# Nanobody variants against the Streptococcus malolactic regulator

Target, the malolactic regulator from Streptococcus: MNTRDLEYFVQLAESKSFTEVAQHFHVSQPTITYAIKRLEEKFGTTLVEKTTANRVDHLTQTGHILAGHAKQILQDLSKLEKAMEHARLGKIEVGFPPIIMNEFF

Starting nanobody, numbered sequentially along the chain: QVQLQESGGGLVQAGGSLRLSCAASGSFLSFEGMGWYRQAPGKQRELVAVITDGGTDYADSVKGRFTISRDNAKNTVYLQMDSLRPEDTAVYYCNALSRGFVRKSYWGQGTQVTVSS

The predicted pose of the binder on its target:
């Protein structure tokens, strides 16, 4: 399981179209199909019910559980990335003002 | 909040050429890839061309006629369309995919290309 699979699943839960998810992420439709299969194998459960090979009818109960947790995981990863970028740019606020040193005459 | 603006569409005779442009504006403009998709009336949206750090890819129907390129400094992607055919008539959409652990995909509003016979 990797974060790309979670990205694909969350987008599929919203759009219900494998083709639209593939276009969204610049990948092939089989890439999306395989990502969903990988998640279903990992968790031992069906996550989506399809009307056709390209279209999801609805999420299963476990599909809804995964979608909720996956959204939160992705949000936390985005926050982590922003926090690390902010730290590298030197914009870490400290709880105290800078110490002023009178080192010269 | 990225916005994509396509330009360069219009009416052209078969055998002619057009150059499409798509400029991205907004904060944190860093894209893993940009691309062009098209949708003809009554048909599903289809890939035309995509350009990433790893290279380019084209739909078979446009290979040898269309060329994708980008200017990373301007966050702009281009589609040079040569030897246009009536079958190329469609709305052309730009797409950009952001970098990061969590990627976002942005779509333009589209620009009409009409190729008359």
């Amino acid at each position: 399981m990797n974060t790309r699979d979670l990205e694909y699943f969350v987008q599929l839960a919203e759009s219900k179209s494998f083709t639209e998810v593939a276009q969204h992420f610049h990948v092939s439709q089989p890439t999306i199909t395989y990502a969903i299969k990988r998640l279903e194998e990992k968790f031992g459960t069906t996550l989506v019910e399809k009307t056709t090979a390209n279209r999801v009818d609805h999420l299963t109960q476990t599909g809804h559980i995964l979608a909720g947790h996956a959204k939160q995981i992705l949000q936390d990863l985005s926050k982590l990335e922003k926090a690390m970028e902010h730290a590298r740019l030197g914009k870490i606020e400290v709880g105290f003002p800078p110490i002023i040193m009178n080192e010269f005459f | 909040q990225v916005q994509l603006q396509e330009s360069g569409g219009g009416l052209v005779q078969a055998g002619g050429s057009l150059r499409l442009s798509c400029a991205a504006s907004g904060s944190f403009l860093s894209f893993e890839g940009m691309g062009w998709y098209r949708q003809a009336p009554g048909k599903q949206r289809e890939l035309v061309a995509v350009i990433t750090d790893g290279g380019t890819d084209y739909a078979d129907s446009v290979k040898g006629r269309f060329t994708i390129s980008r200017d990373n400094a301007k966050n702009t992607v281009y589609l040079q369309m040569d030897s246009l055919r009536p079958e190329d008539t469609a709305v052309y959409y730009c797409n950009a995919l952001s970098r990061g652990f969590v990627r976002k995909s942005y779509w333009g509003q589209g620009t009409q290309v009409t190729v008359s016979s």

All structures here were modelled, and every binding outcome is a prediction drawn from those models, not a measurement.

## CDR1 at His26 and CDR3 at Arg4 and Glu7

The first variant was G33R+G35A+R103S. The binder's Gly33 and Gly35, in CDR1, only grazed target His26. Arg103, in CDR3, formed a salt bridge and a backbone hydrogen bond with target Glu7 and packed against target Arg4 despite their like charges. Predicted affinity was far lower than for the starting design. No reliable pose emerged, and the three edits could not be judged separately.

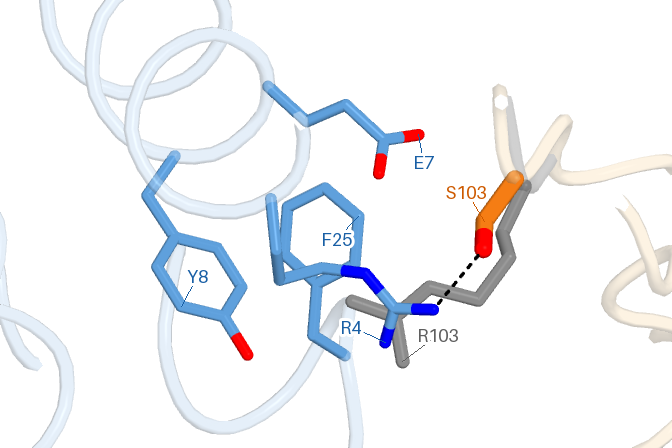
R103S beside target Arg4, Glu7, Tyr8 and Phe25, with the old side chain in gray, the new one in orange and target residues in blue. These views use one predicted model apiece and draw its polar contacts as dashes; the discussion ignores those that don't recur across predictions.

M34I+F101Y+R103G also replaced Arg103, along with Met34, which brushed target His26, and Phe101, which packed on target Glu81 and made backbone hydrogen bonds to Arg4 and Glu81. The combination was predicted to be strongly deleterious. Its binding mode was unresolved; losing the Glu7 salt bridge was one plausible contributor.

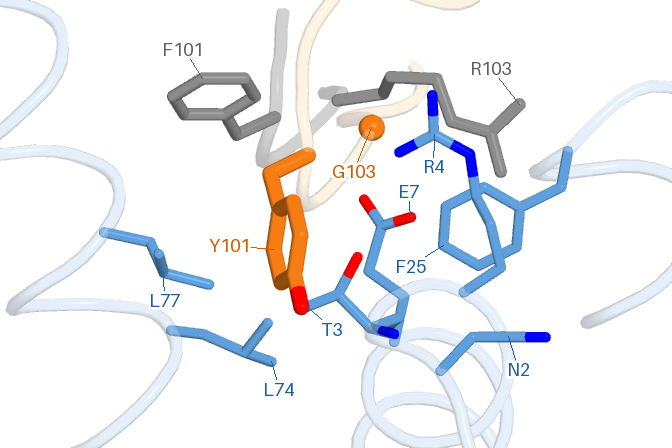
F101Y and R103G laid onto the earlier design's pose, near target Thr3, Arg4, Glu7, Phe25, Leu74 and Leu77.

G33L changed only the glycine at the edge of target His26. It scored far below the starting design, which remained the running best. The model could not place it with confidence. A leucine may have been too bulky for the space beside the histidine ring.

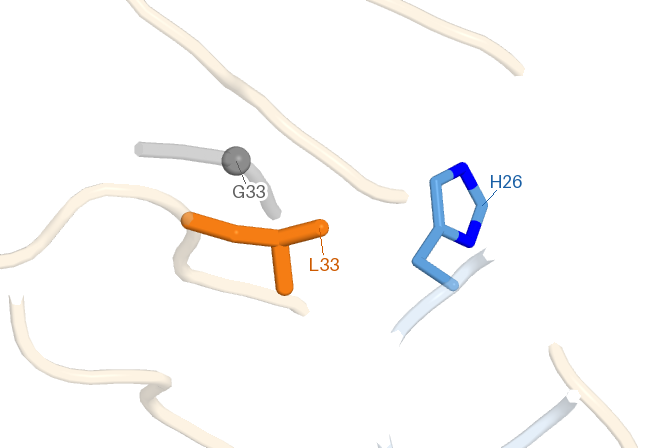
G33L next to target His26.

## CDR3 and the helix around Leu74

S98T altered a CDR3 serine with no consistent target contact. Predicted affinity was higher, and this variant became the running best. Thr98 made no lasting contact either, so the interface did not explain the gain. Threonine's branched side chain may have steadied the loop.

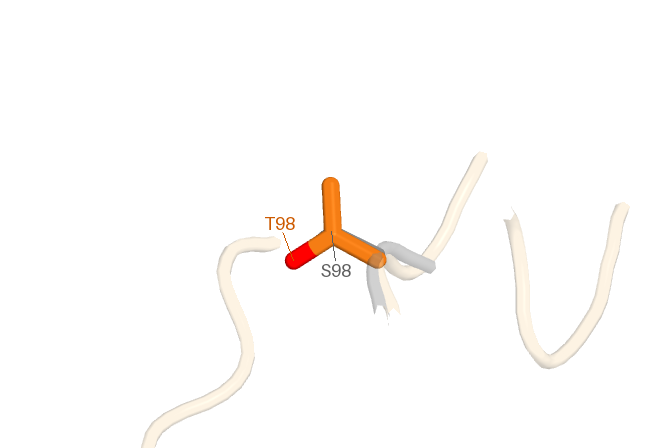
S98T, with no target residue near enough to be drawn.

Next came V102I, at a binder valine that rested on target Leu74 and Ser78. The edit was predicted to boost binding and was carried forward with Thr98. Ile102 packed on Leu74 and Gln75, its extra carbon perhaps fitting this helical surface better. Elsewhere, binder Glu32 gained a salt bridge to target Arg4, Tyr37 packed on target His26, and Leu97 reached target His24, while Phe101 lost its backbone hydrogen bonds to Arg4 and Glu81. The benefit may therefore have come partly from a wider resettling of the interface.

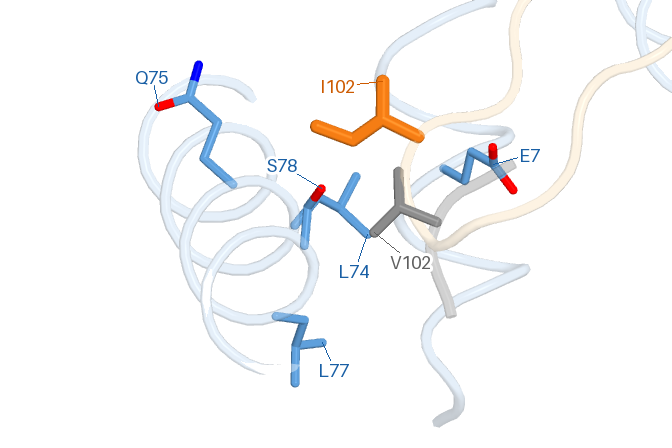
V102I among target Glu7, Leu74, Gln75, Leu77 and Ser78.

F101A removed the neighboring ring, which now lay against target Thr3, Leu77 and Glu81. This variant scored below the running best. Ala101 still touched Leu77 and made a backbone hydrogen bond to Glu81, and Ile102 picked up target Ser78. However, the packing on Thr3 and Glu81 was gone, and both Leu97 and Arg103 lost contact with target His24. The flat aromatic ring probably helped seat the whole loop.

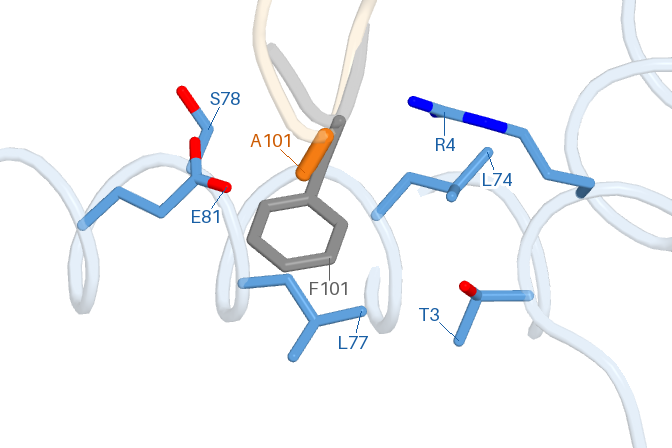
F101A with target Thr3, Arg4, Leu74, Leu77, Ser78 and Glu81.

## The CDR1 periphery and the CDR3 contacts

L29S replaced a CDR1 leucine that had no regular partner on the target. It was predicted to be neutral and was not kept. Ser29 also stayed out of the interface, suggesting that a hydrophobic side chain was not needed there.

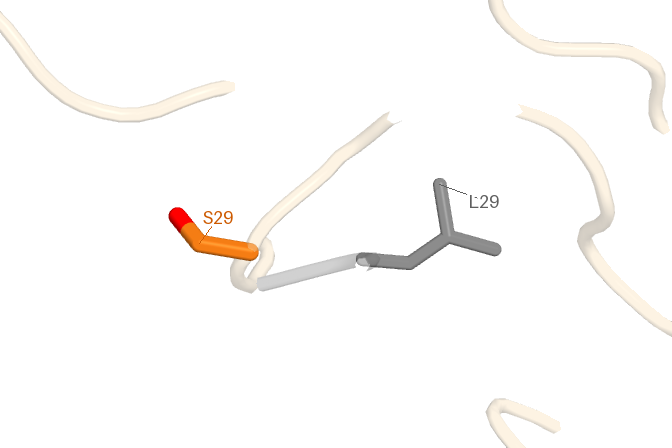
L29S with the old binder laid onto the new pose and no target residue within drawing range.

L29S+F101Y+R103G joined that edit to two in CDR3. In the running best, Phe101 covered target Thr3, Leu77 and Glu81. Arg103 packed on target Arg4, Glu7 and Phe25, made backbone hydrogen bonds to Glu7 and His24, and held the Glu7 salt bridge. Predicted affinity was much lower. There was no dependable pose to inspect, but the neutral result for L29S alone pointed toward the CDR3 edits.

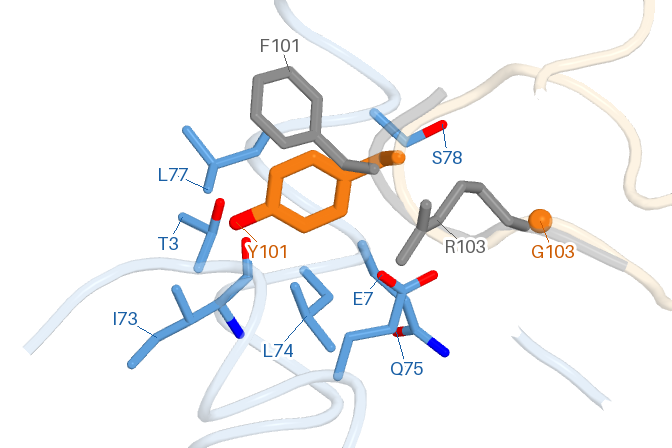
F101Y and R103G laid onto the earlier design's pose, near target Thr3, Glu7, Leu74, Gln75, Leu77 and Ser78.

R103E reversed the charge of the binder residue that paired with target Glu7 and sat close to target Arg4. It was predicted to diminish binding sharply. The complex could not be modelled with confidence. Glutamate might in principle have complemented Arg4, but it could not pair with Glu7, which appeared to be the more important partner.

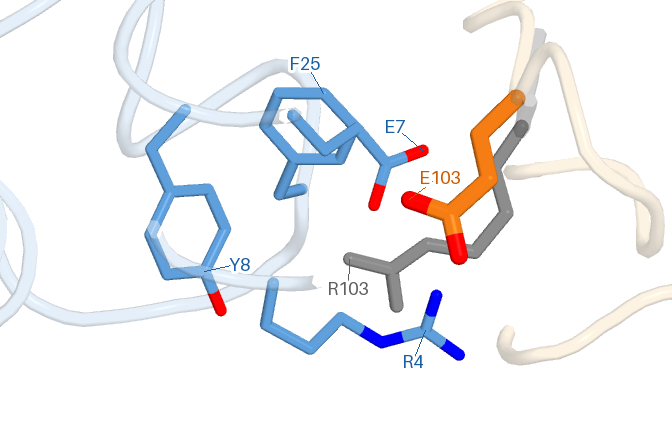
R103E laid onto the earlier design's pose, beside target Arg4, Glu7, Tyr8 and Phe25.

R103M put a long, uncharged side chain in place of the same arginine, which lay along target Arg4, Glu7 and Phe25. The variant scored far below the running best. Again no trustworthy pose was found. Methionine can imitate arginine's aliphatic stem, so the result suggested that packing without the charged tip was not enough.

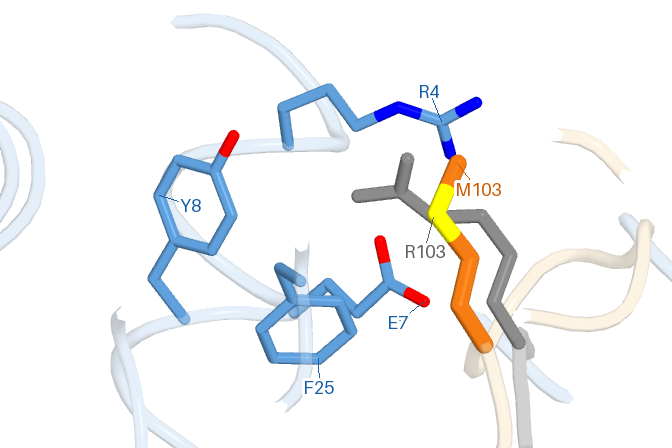
R103M laid onto the earlier design's pose, with target Arg4, Glu7, Tyr8 and Phe25.

Back in CDR1, S27A removed the hydroxyl from a serine with no steady hold on the target. Predicted affinity was essentially unchanged, and the running best kept Ser27. Ala27 formed no persistent contact, consistent with a peripheral position.

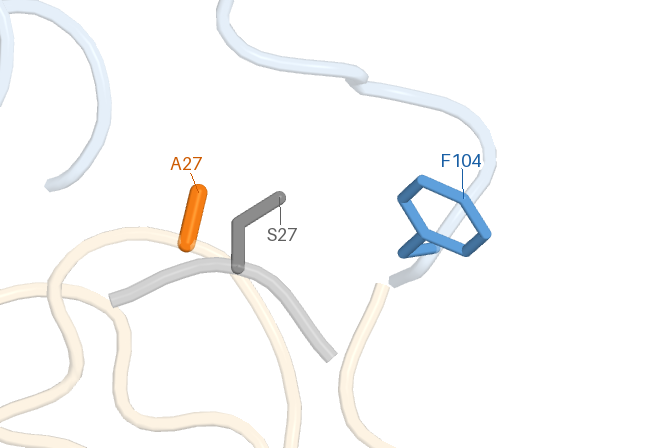
S27A with target Phe104.

R103G, this time alone, deleted the side chain that bridged to target Glu7 and packed on Arg4 and Phe25. The edit was predicted to be severely deleterious. It left no credible pose, probably because both charge pairing and packing were lost. It could by itself have accounted for both earlier variants containing F101Y, so the effect of tyrosine remained unknown.

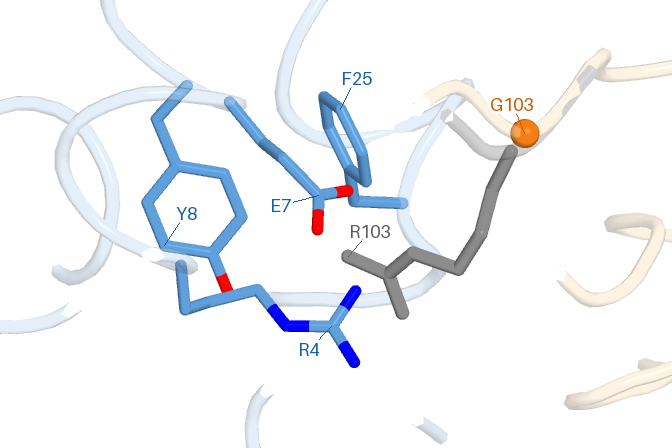
R103G beside target Arg4, Glu7, Tyr8 and Phe25.

F28L+F101Q+S105A spanned two loops. Binder Phe28 had no stable target contact, Phe101 packed on target Thr3, Leu77 and Glu81, and Ser105 lay against target His24 and hydrogen-bonded to its backbone. Together the edits were predicted to diminish binding greatly. The binder's placement was uncertain, and the loss of either ring or of the serine hydroxyl could have contributed.

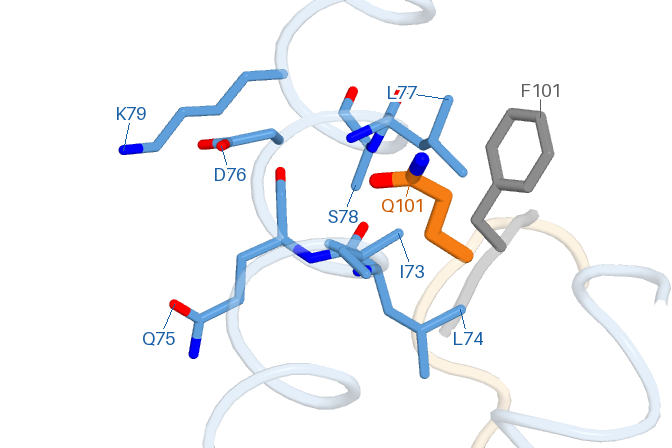
F101Q laid onto the earlier design's pose, along target residues Ile73 to Lys79.

With R103V, a short, branched side chain replaced the arginine paired with target Glu7. Predicted affinity was far lower than for the running best. No convincing pose resulted. Acidic, long nonpolar, short nonpolar and absent side chains had now fared alike, supporting the inference that this site needed arginine's combination of reach and positive charge.

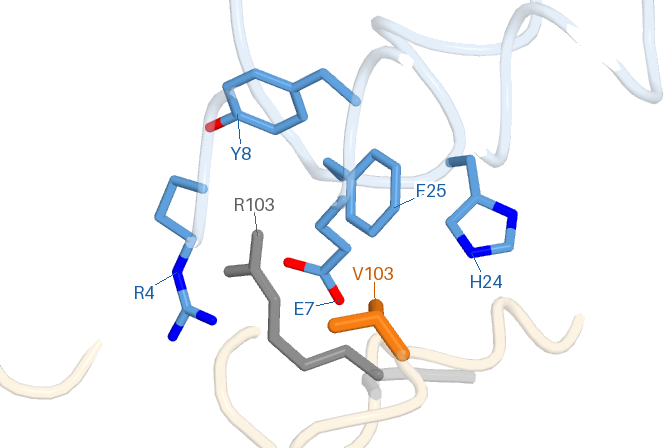
R103V laid onto the earlier design's pose, among target Arg4, Glu7, Tyr8, His24 and Phe25.

## Around His26, Arg4 and Glu81

G33N placed an amide where the binder's glycine had just skimmed target His26. It scored far below the running best. Asn33 did pack on His26, and binder Tyr37 gained a hydrogen bond to that residue. Phe28 also reached target Glu85, and Phe101 regained its backbone hydrogen bond to Glu81. But target Gln23 lost its packing and hydrogen bond with framework Tyr37, as well as its backbone hydrogen bond with framework Arg45. Asparagine, like leucine, may have been too large, here shifting the framework away from Gln23.

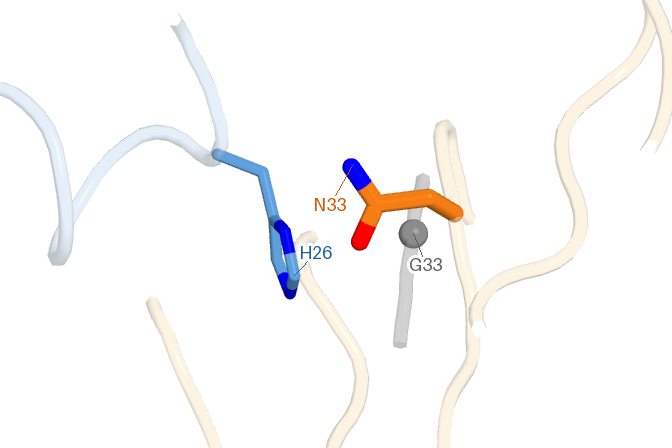
G33N next to target His26.

S27V+E32D+F101L changed the peripheral Ser27, the Glu32 that formed a salt bridge with target Arg4, and the Phe101 that lay on target Thr3, Leu77 and Glu81. The set was predicted to be highly deleterious. Its pose could not be established. Aspartate keeps the charge but has less reach, and leucine lacks the ring, though this variant could not distinguish those effects.

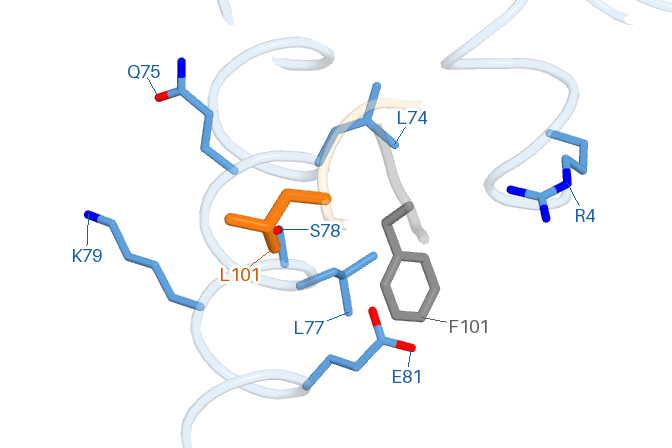
F101L laid onto the earlier design's pose, near target Arg4, Leu74, Leu77, Ser78 and Glu81.

F101L then isolated the change at the ring contacting target Thr3, Leu77 and Glu81. Predicted affinity was again much lower. Leu101 packed only on Glu81 and made backbone hydrogen bonds to Arg4 and Glu81. Binder Ile102 gained target Leu77 and Arg103 hydrogen-bonded to target Tyr8, but the Glu32 salt bridge, Tyr37's packing on His26 and Leu97's packing on His24 all disappeared. Since leucine fared worse than alanine, ring shape probably mattered more than hydrophobic bulk.

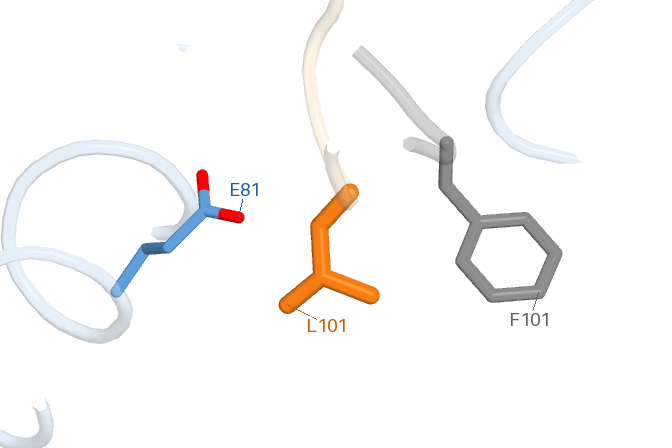
F101L near target Glu81, with the old binder laid onto the new pose.

L29S+S30R+G33S lay entirely within CDR1. Binder Leu29 and Ser30 had no consistent target contacts, and Gly33 only brushed target His26. The combination was predicted to be beneficial and became the running best. Ser33 packed on His26 and hydrogen-bonded to it, while Ser29 and Arg30 made no steady contacts. Serine may have been small enough to fit where leucine and asparagine were not, and the framework contacts with target Gln23 were present. However, neither G33S nor S30R was tried alone, so the gain belonged to the set.

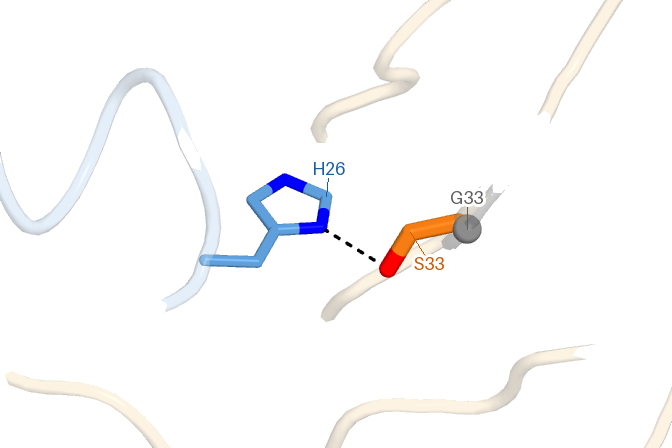
G33S next to target His26.

## What the target wants from a binder

The overall best design carried L29S+S30R+G33S+S98T+V102I. It scored far above the starting design in predicted binding and had a confidently modelled interface.

Its sequence: QVQLQESGGGLVQAGGSLRLSCAASGSFSRFESMGWYRQAPGKQRELVAVITDGGTDYADSVKGRFTISRDNAKNTVYLQMDSLRPEDTAVYYCNALTRGFIRKSYWGQGTQVTVSS

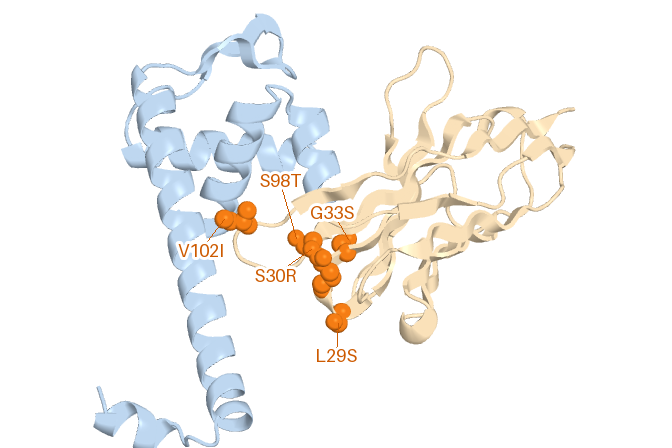
The whole final complex, with the target in pale blue, the binder in pale orange and the side chains that differ from the start as orange spheres.

The predictions favored, most clearly, an arginine at binder position 103, pairing with target Glu7 and packing on Arg4 and Phe25. Every replacement tried was predicted to be strongly deleterious, even though the arginine sat near a like charge. Target Arg4 was met by a salt bridge from binder Glu32 and a backbone hydrogen bond from Gly100.

Along the target helix from Leu74 to Glu81, the models preferred nonpolar side chains of particular shapes: phenylalanine at 101 against Leu77, Glu81 and nearby Thr3, and isoleucine over valine at 102 against Leu74 and Gln75. Threonine was favored at 98 without a steady contact, while the single edits at 27 and 29 made little difference.

The target stretch from Gln23 to His26 was held by both packing and hydrogen bonds. Binder Tyr37, Arg45 and Trp107 surrounded Gln23, Leu97 packed on His24 and Phe25, Ser105 bonded to the His24 backbone, and Asn95 and Ser33 bonded to His26. Apart from position 33, these roles rested on modelled contacts and were not tested by single edits. Position 33 appeared to suit only a small residue, glycine or serine. Overall, the predictions argued against larger side chains there, against trading Phe101 for an aliphatic residue, and against giving up Arg103.